# Molecular recognition of a Paenibacillus DUF4375 protein by a minibinder

The target was a DUF4375 domain-containing protein from Paenibacillus.

Target sequence: MRVTLHPQDLNSELLSWLCVKPILESVRGKDSTIKADAYNRLNEGQRALYIFYAFHNHSKSSILEFYWFSSYFISDLKGWPTLTNGLLFYGEESLVQICHDMKELVEFVNLQSDGSWRQAMASDLDENPELLARVTALFDLYLPTAEQCISHMNQYIRSNCEEFYILEN

Starting binder sequence: QISHVQLIKYVAKFAKSVNAEPALNEAEEQAFLDGAEDWIRENVPGVDMAFVDRNVKSAYDFYLDFGPDQ

The predicted pose of the binder on its target:
């Protein structure tokens, strides 16, 4: 399955987003079976885009959202291995390391000794200045590294267009 | 006090209770969000409605993207 683009889209800094946006939108609000079926019809590069933007579109919003959504993505959605494997497909080792550091921090705070997960709370950052400082430092690394990742994914797509899109006349 | 994840789950429960389809425009979205806030006020004792007011739109977006089967 590939998206349809127009020739003017090919030079966009949003190219990687344009290659996955219609797919994400087609399953938005649908149940998990429909989302899984759509995902499974994608190739490896498209799956990596799908998971990256599913995470990034929310996690980029604020320090607080980066904290609680990373915890949710790790503990409930079970998406961290899929996210990091997709980043490795694009060779994004720096962003993978940030993801590993964030996982260690989230586990330290929210993974309990019996293996169960406490839910991340907004008050966690208000009540723990060290946690706030560490999440802030990771978020400050995450944002520019994710932008560089986007640039690299755009370059990959331009060099491998048959994997991602077809042109509309 | 509730978590963002708990708020997502309450939004999902409300959506199921009214058989909502994803909102097609801002007016439909606002109507859904107003209904969700009213439902939460009535059905979740002691909830911090200031937290709900600040976060219900984001919770709806998360519900649409990742929410449980409803």
């Amino acid at each position: 399955m590939r998206v349809t683009l127009h020739p003017q889209d090919l030079n966009s800094e949003l190219l990687s987003w344009l290659c996955v946006k219609p797919i994400l939108e087609s399953v938005r609000g649908k149940d998990s079976t429909i989302k899984a079926d759509a995902y499974n019809r994608l190739n490896e590069g498209q799956r990596a885009l799908y998971i990256f933007y599913a995470f990034h579109n929310h996690s980029k919003s604020s320090i607080l959202e980066f904290y609680w959504f990373s915890s949710y993505f790790i503990s409930d959605l079970k998406g961290w291995p899929t996210l990091t494997n997709g980043l490795l497909f694009y060779g994004e080792e720096s962003l993978v390391q940030i993801c590993h550091d964030m996982k260690e921090l989230v586990e330290f705070v929210n993974l309990q000794s019996d293996g169960s997960w406490r839910q991340a709370m907004a008050s966690d950052l208000d009540e723990n200045p060290e946690l706030l400082a560490r999440v802030t430092a990771l978020f400050d690394l995450y944002l520019p590294t994710a932008e560089q990742c986007i640039s690299h994914m755009n370059q990959y797509i331009r060099s491998n267009c048959e994997e991602f899109y077809i042109l509309e006349n | 006090q509730i978590s963002h994840v708990q708020l997502i789950k309450y939004v999902a429960k409300f959506a199921k209770s009214v058989n909502a389809e994803p909102a097609l425009n801002e007016a439909e979205e606002q109507a859904f969000l107003d209904g969700a806030e009213d439902w939460i006020r009535e059905n979740v004792p002691g909830v911090d409605m200031a937290f709900v007011d600040r976060n219900v739109k984001s919770a709806y977006d998360f519900y649409l993207d990742f929410g449980p089967d409803q």

All structures and outcomes described here were predicted by computation, and real binding may differ.

## The binder's third helix

Predicted affinity for the first candidate, carrying the binder swaps I2L+F62W+L64A+F66L, fell far below that of the starting design. In that design, binder F62 had rested against target H58, E65, W68 and F69, binder L64 against target R28 and G29, and binder F66 among target A54, H58, F69, F73 and L77. The variant could not be placed reliably on the target, so no single swap could be blamed.

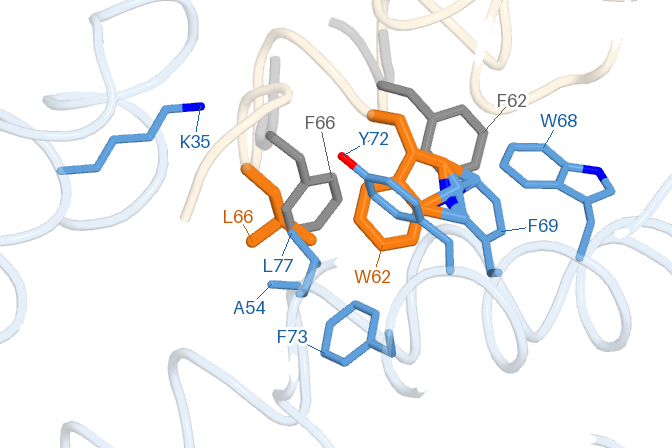
F62W and F66L are shown near target W68, F69, F73 and L77, with old side chains gray, new ones orange and target residues blue. Here and below, any dashes link polar atoms that lie close in one sampled model; the text goes by what most predictions agree on, which may be fewer bonds.

Introduced alone, F66N was a major setback for predicted binding. Of the phenylalanine's partners, asparagine kept only target L77, and binder V5 also left target W68. A small polar amide probably could not fill this largely hydrophobic pocket. The starting sequence remained the working design.

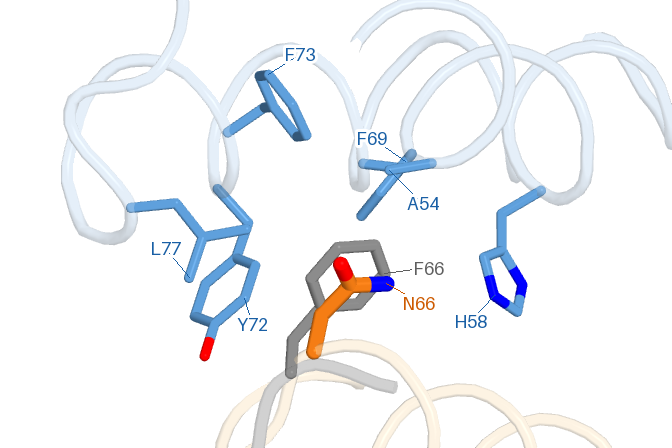
F66N is shown with target A54, H58, F69, F73 and L77.

D65E strengthened modelled binding to the target. Glutamate retained the aspartate's salt bridge to target R28 and hydrogen bond to target H58, while adding close contact with H58 and a backbone hydrogen bond to target K35. Its extra methylene may have improved the fit without sacrificing the charge. This candidate became the working design.

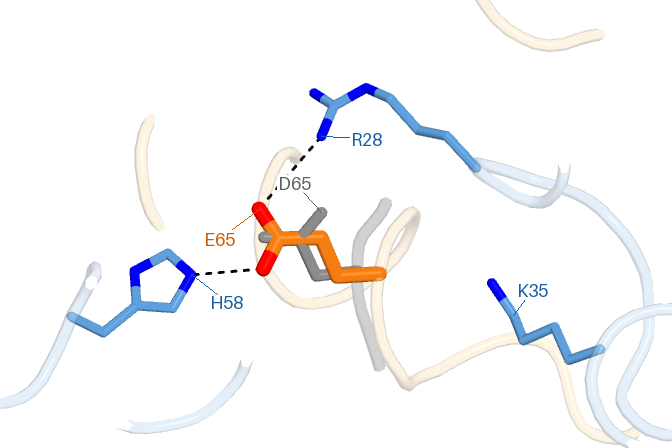
D65E is shown with target R28, K35 and H58.

Q1L+H4R+F62L+E65K rendered the binder far less potent at binding, by prediction. No dependable bound arrangement emerged. Lysine in place of the acid that had paired with target R28 could have caused repulsion, but the other swaps also altered residues touching target M121, W68 and F69.

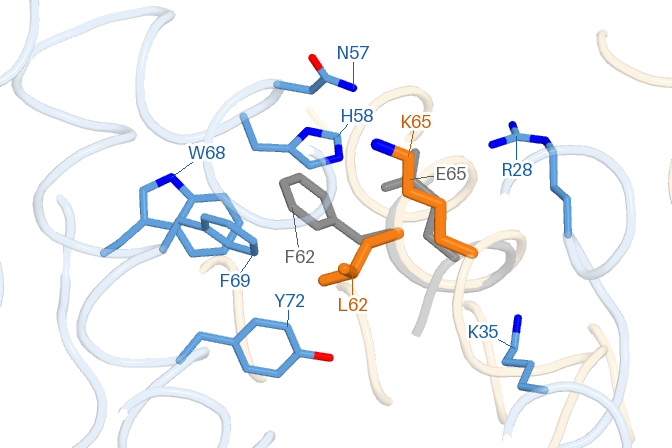
F62L and E65K, laid onto the earlier design's pose, are shown near target R28, H58, W68 and F69.

If tested, E65M would be expected to come out far behind the working design. Methionine touched target L24 and kept the backbone bond to target K35, but lost the salt bridge to R28 and the hydrogen bond to H58. This single swap suggested that nonpolar contact was a poor substitute for a carboxylate here.

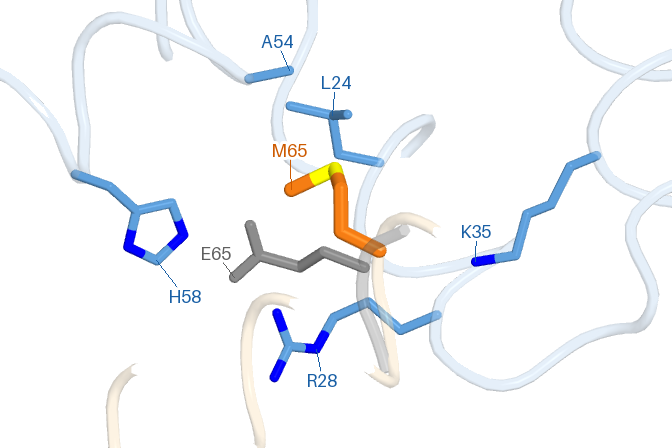
E65M is shown with target L24, R28, K35 and H58.

Predicted affinity for the F62A variant stayed about the same. The ring had lain against target H58, W68 and F69, whereas alanine merely grazed H58. Elsewhere some contacts lapsed, while hydrogen bonds formed from binder H4 to target W68 and from binder S58 to target E65. The ring was apparently dispensable, or its loss was offset, but the swap was not adopted.

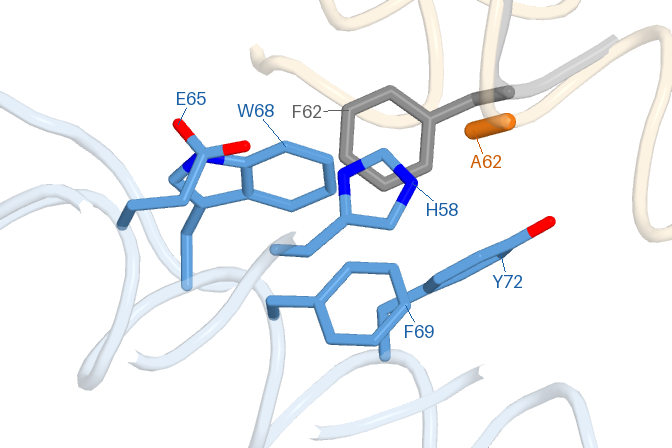
F62A is shown with target H58, E65, W68 and F69.

V56I, also in the third helix, was a neutral change for computed binding. Neither valine nor isoleucine made lasting contact with the target, which probably explained why the added carbon mattered little. The working design still carried only D65E.

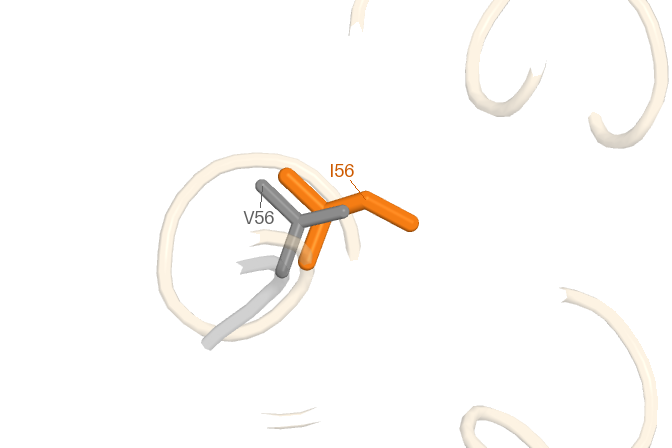
V56I is shown with no target residue close enough to be drawn.

## The chain ends and their neighboring helices

Q1E+H4R+V5S+I8L greatly weakened predicted binding. Binder E1 gained a hydrogen bond to target S123, and binder R4 a salt bridge to target E65. However, binder positions 5 and 8 both lost target W68, and position 5 also lost target Q119. The new polar links may have failed to repay the loss of nonpolar contact, although no swap was isolated.

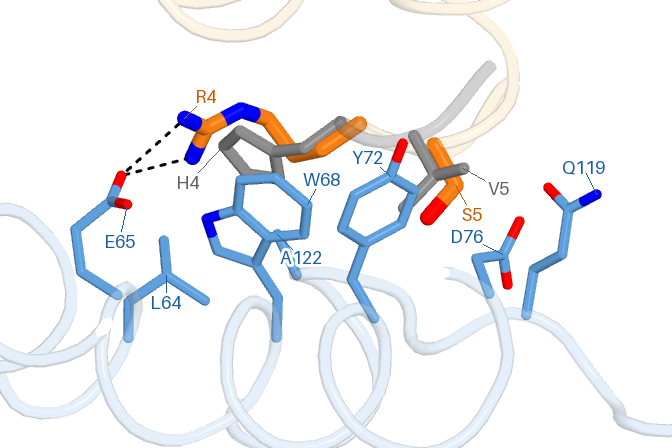
V5S and H4R are shown near target E65, W68, Y72 and Q119.

L33A+F62A+E65D+P68V rendered the binder more potent in the model. In the C-terminal loop, valine settled against target G29, K30 and D31, a stretch that proline had only brushed. The restored binder D65 kept the links to target R28 and H58, binder A62 made only faint contact, and position 33 in the second helix stayed off the interface.

The valine's fit was a plausible source of the gain, since F62A alone had been neutral and glutamate had earlier outperformed aspartate, but this remained an inference. All four swaps passed into the new working design.

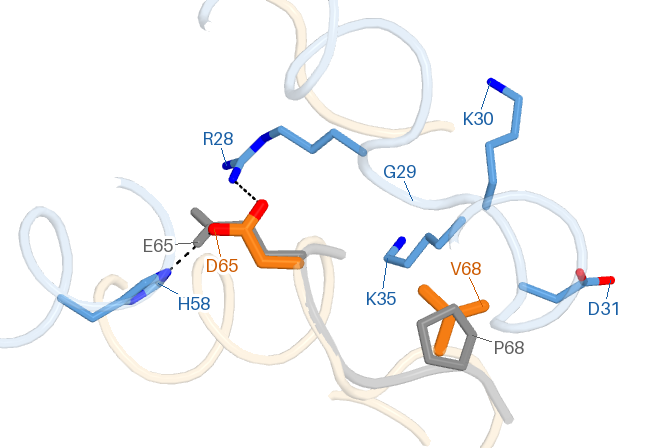
E65D and P68V are shown with target R28, G29, K30, D31 and H58.

If tested, I2W should bind less well than the working design, according to the prediction. Isoleucine in the N-terminal loop had skimmed target M121, while the tryptophan variant formed a main-chain hydrogen bond with target A122 and gained contacts elsewhere. These changes did not explain the decline, and the swap was discarded.

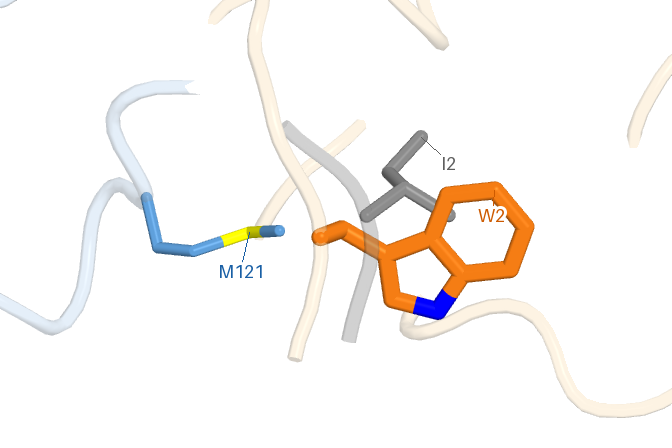
I2W is shown beside target M121.

## The target's hydrophobic pocket and flanking loops

Predicted affinity for the Q6S+P22D+F66W+V68H variant dropped sharply. Binder positions 6 and 22 had little contact before or after, and binder H68 kept the valine's partners while bonding to the backbone of target G29. Binder W66 hydrogen-bonded to the backbone of target A54 but lost target H58. The larger ring may have suited the pocket poorly, though the other swaps could have contributed.

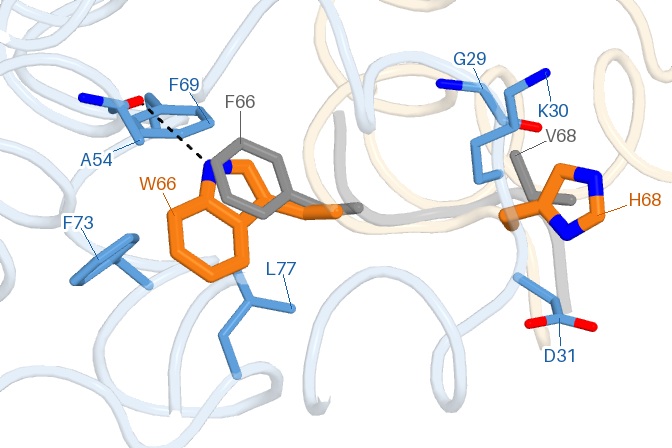
F66W and V68H are shown with target G29, K30, D31, A54, F69, F73 and L77.

Introduced together, Q1M+S3H+F51K+D69N were a severe setback for modelled binding. Binder positions 1 and 3 gave up hydrogen bonds to target S123 and Q119, respectively, and lay against target M121. Binder N69 lost the aspartate's hydrogen bonds to target S32. A new salt bridge from binder K51 to target D126 apparently did not compensate for changes at both ends of the chain.

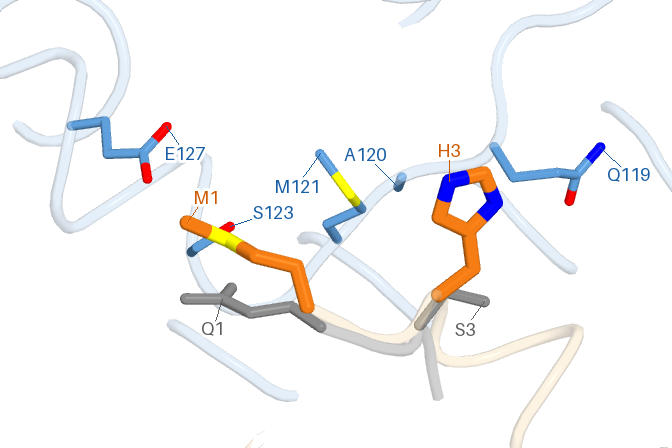
S3H and Q1M are shown near target Q119, M121 and S123.

V68I left predicted binding essentially unchanged. Isoleucine met the same target G29, K30 and D31 as valine, suggesting that either branched side chain could cover this loop. Binder D69 moved out of close range of the like-charged target D31, without evident benefit. The working design kept valine.

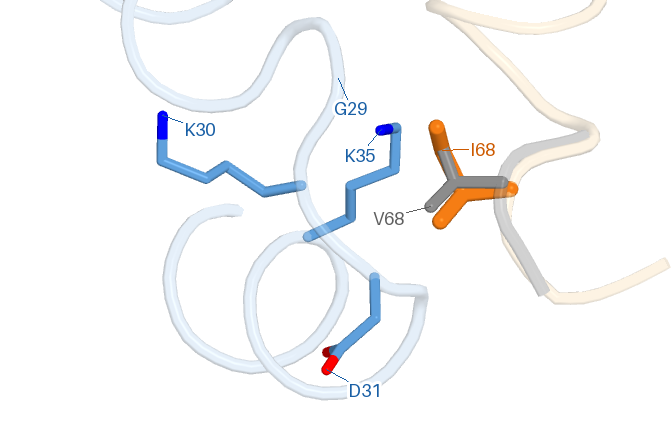
V68I is shown with target G29, K30, D31 and K35.

L64M+F66M+D69E+Q70E rendered the binder less potent by computation. Binder M64 preserved the backbone hydrogen bonds but no longer nestled against target G29, and binder M66 stayed in the pocket but lost target H58. Binder E69 and E70 made no sustained contact, and binder V68 slipped from target G29 and K30. A general loosening of this segment may have been responsible.

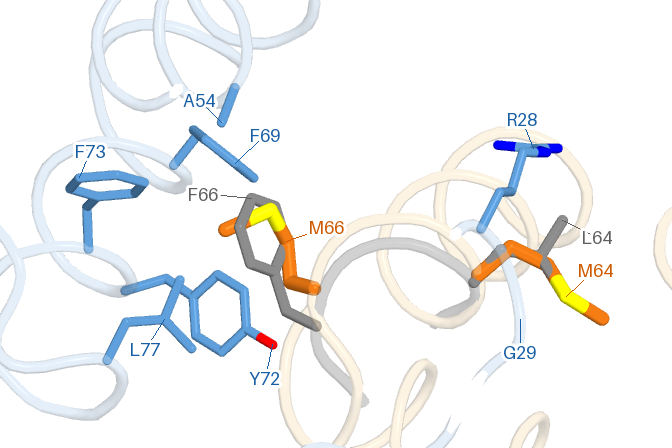
F66M and L64M are shown with target R28, G29, A54, F69, F73 and L77.

## The edges and center of the third helix's contact surface

If tested, F51M would be predicted to trail the working design. Phenylalanine had only glanced off target A122, and methionine made no persistent contact. So small a difference hardly explained the result; the ring may instead have supported the binder's own fold.

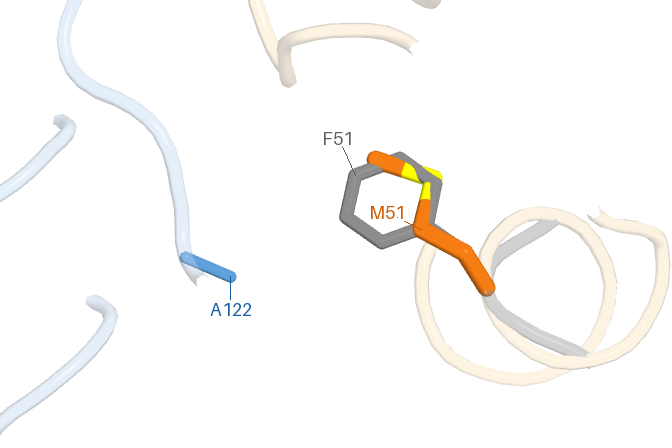
F51M is shown near target A122.

Predicted affinity for the S58R+D61E+V68G+D69E variant held roughly steady. Binder R58 reached target W68 and formed a salt bridge with target E65, residues that serine had scarcely touched. Binder E61 maintained the salt bridge to target R28. Binder G68 surrendered most of the valine's contact, and binder E69 held target S32 only through a backbone bond. Gains and losses may have cancelled, and the candidate was not adopted.

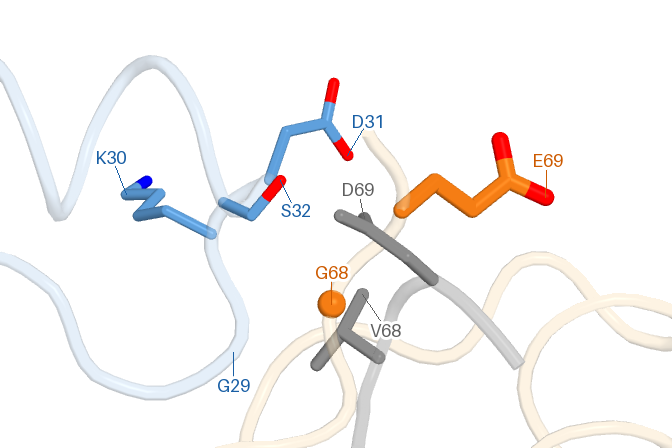
D69E and V68G are shown with target G29, K30, D31 and S32.

Q1M+Q6L+D65V+F66Y markedly weakened computed binding. Binder V65 lost the links to target R28 and H58, echoing E65M. Binder Y66, like tryptophan before it, bonded to the backbone of target A54 but lost H58. Binder M1 gave up the hydrogen bond to target S123, while binder L6 remained peripheral. Removing the acid was a likely contributor, though its share could not be separated.

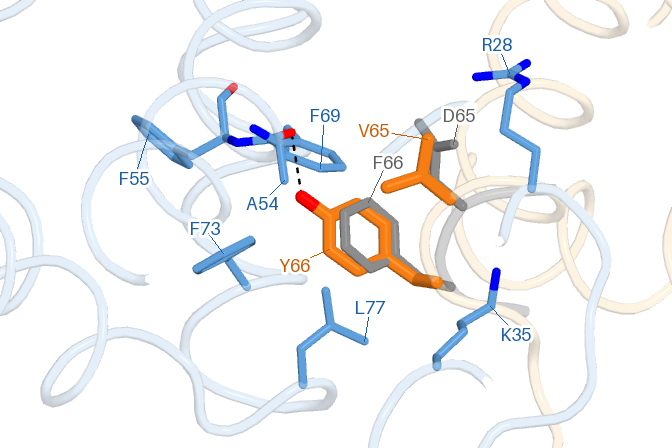
F66Y and D65V are shown with target R28, K35, A54, F69, F73 and L77.

## What the target favors

The best design overall came from L33A+F62A+E65D+P68V. Because E65D reversed the earlier swap, it differed from the start only by L33A, F62A and P68V. Its interface was modelled with confidence, and it was predicted to bind better than the starting design.

Final binder sequence: QISHVQLIKYVAKFAKSVNAEPALNEAEEQAFADGAEDWIRENVPGVDMAFVDRNVKSAYDAYLDFGVDQ

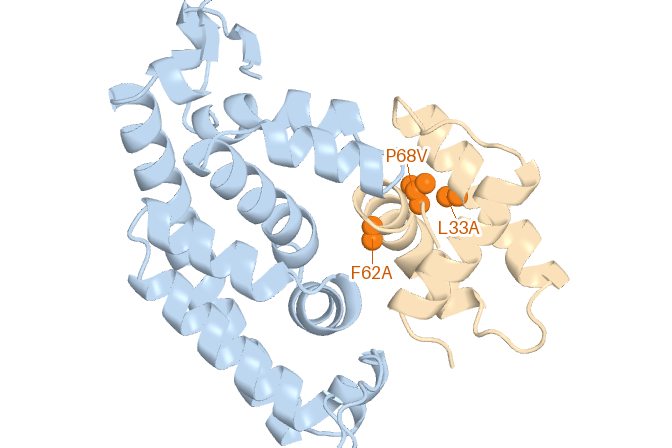
The whole final complex is shown with the target pale blue, the binder pale orange and the side chains that differ from the start as orange spheres.

The predictions favored phenylalanine at binder position 66, among target A54, H58, F69, F73 and L77, and an acid at position 65, facing target R28 and H58. Glutamate did better than aspartate in the direct comparison, although the final design carried aspartate. Binder D61 also paired with R28, while binder L64 lay against R28 and G29 and made backbone hydrogen bonds.

At the C-terminal end, valine or isoleucine at binder position 68 suited target G29 to D31, and binder D69 held target S32, although one candidate with glycine and glutamate at these positions broke even alongside other swaps. At the N-terminal end, the favored arrangement had binder Q1 and S3 hydrogen-bonded to target S123 and Q119, with binder H4, V5 and I8 covering target W68 and Y72. The evidence for those residues came from combined swaps. Binder position 62 did not need its ring.

The predictions argued most clearly against asparagine at binder position 66 and loss of the acid at 65, and also against I2W and F51M. Every other replacement tried at 66 appeared only in candidates that fared worse. New hydrogen bonds or salt bridges did not by themselves signal better predicted binding, particularly when established contacts were lost.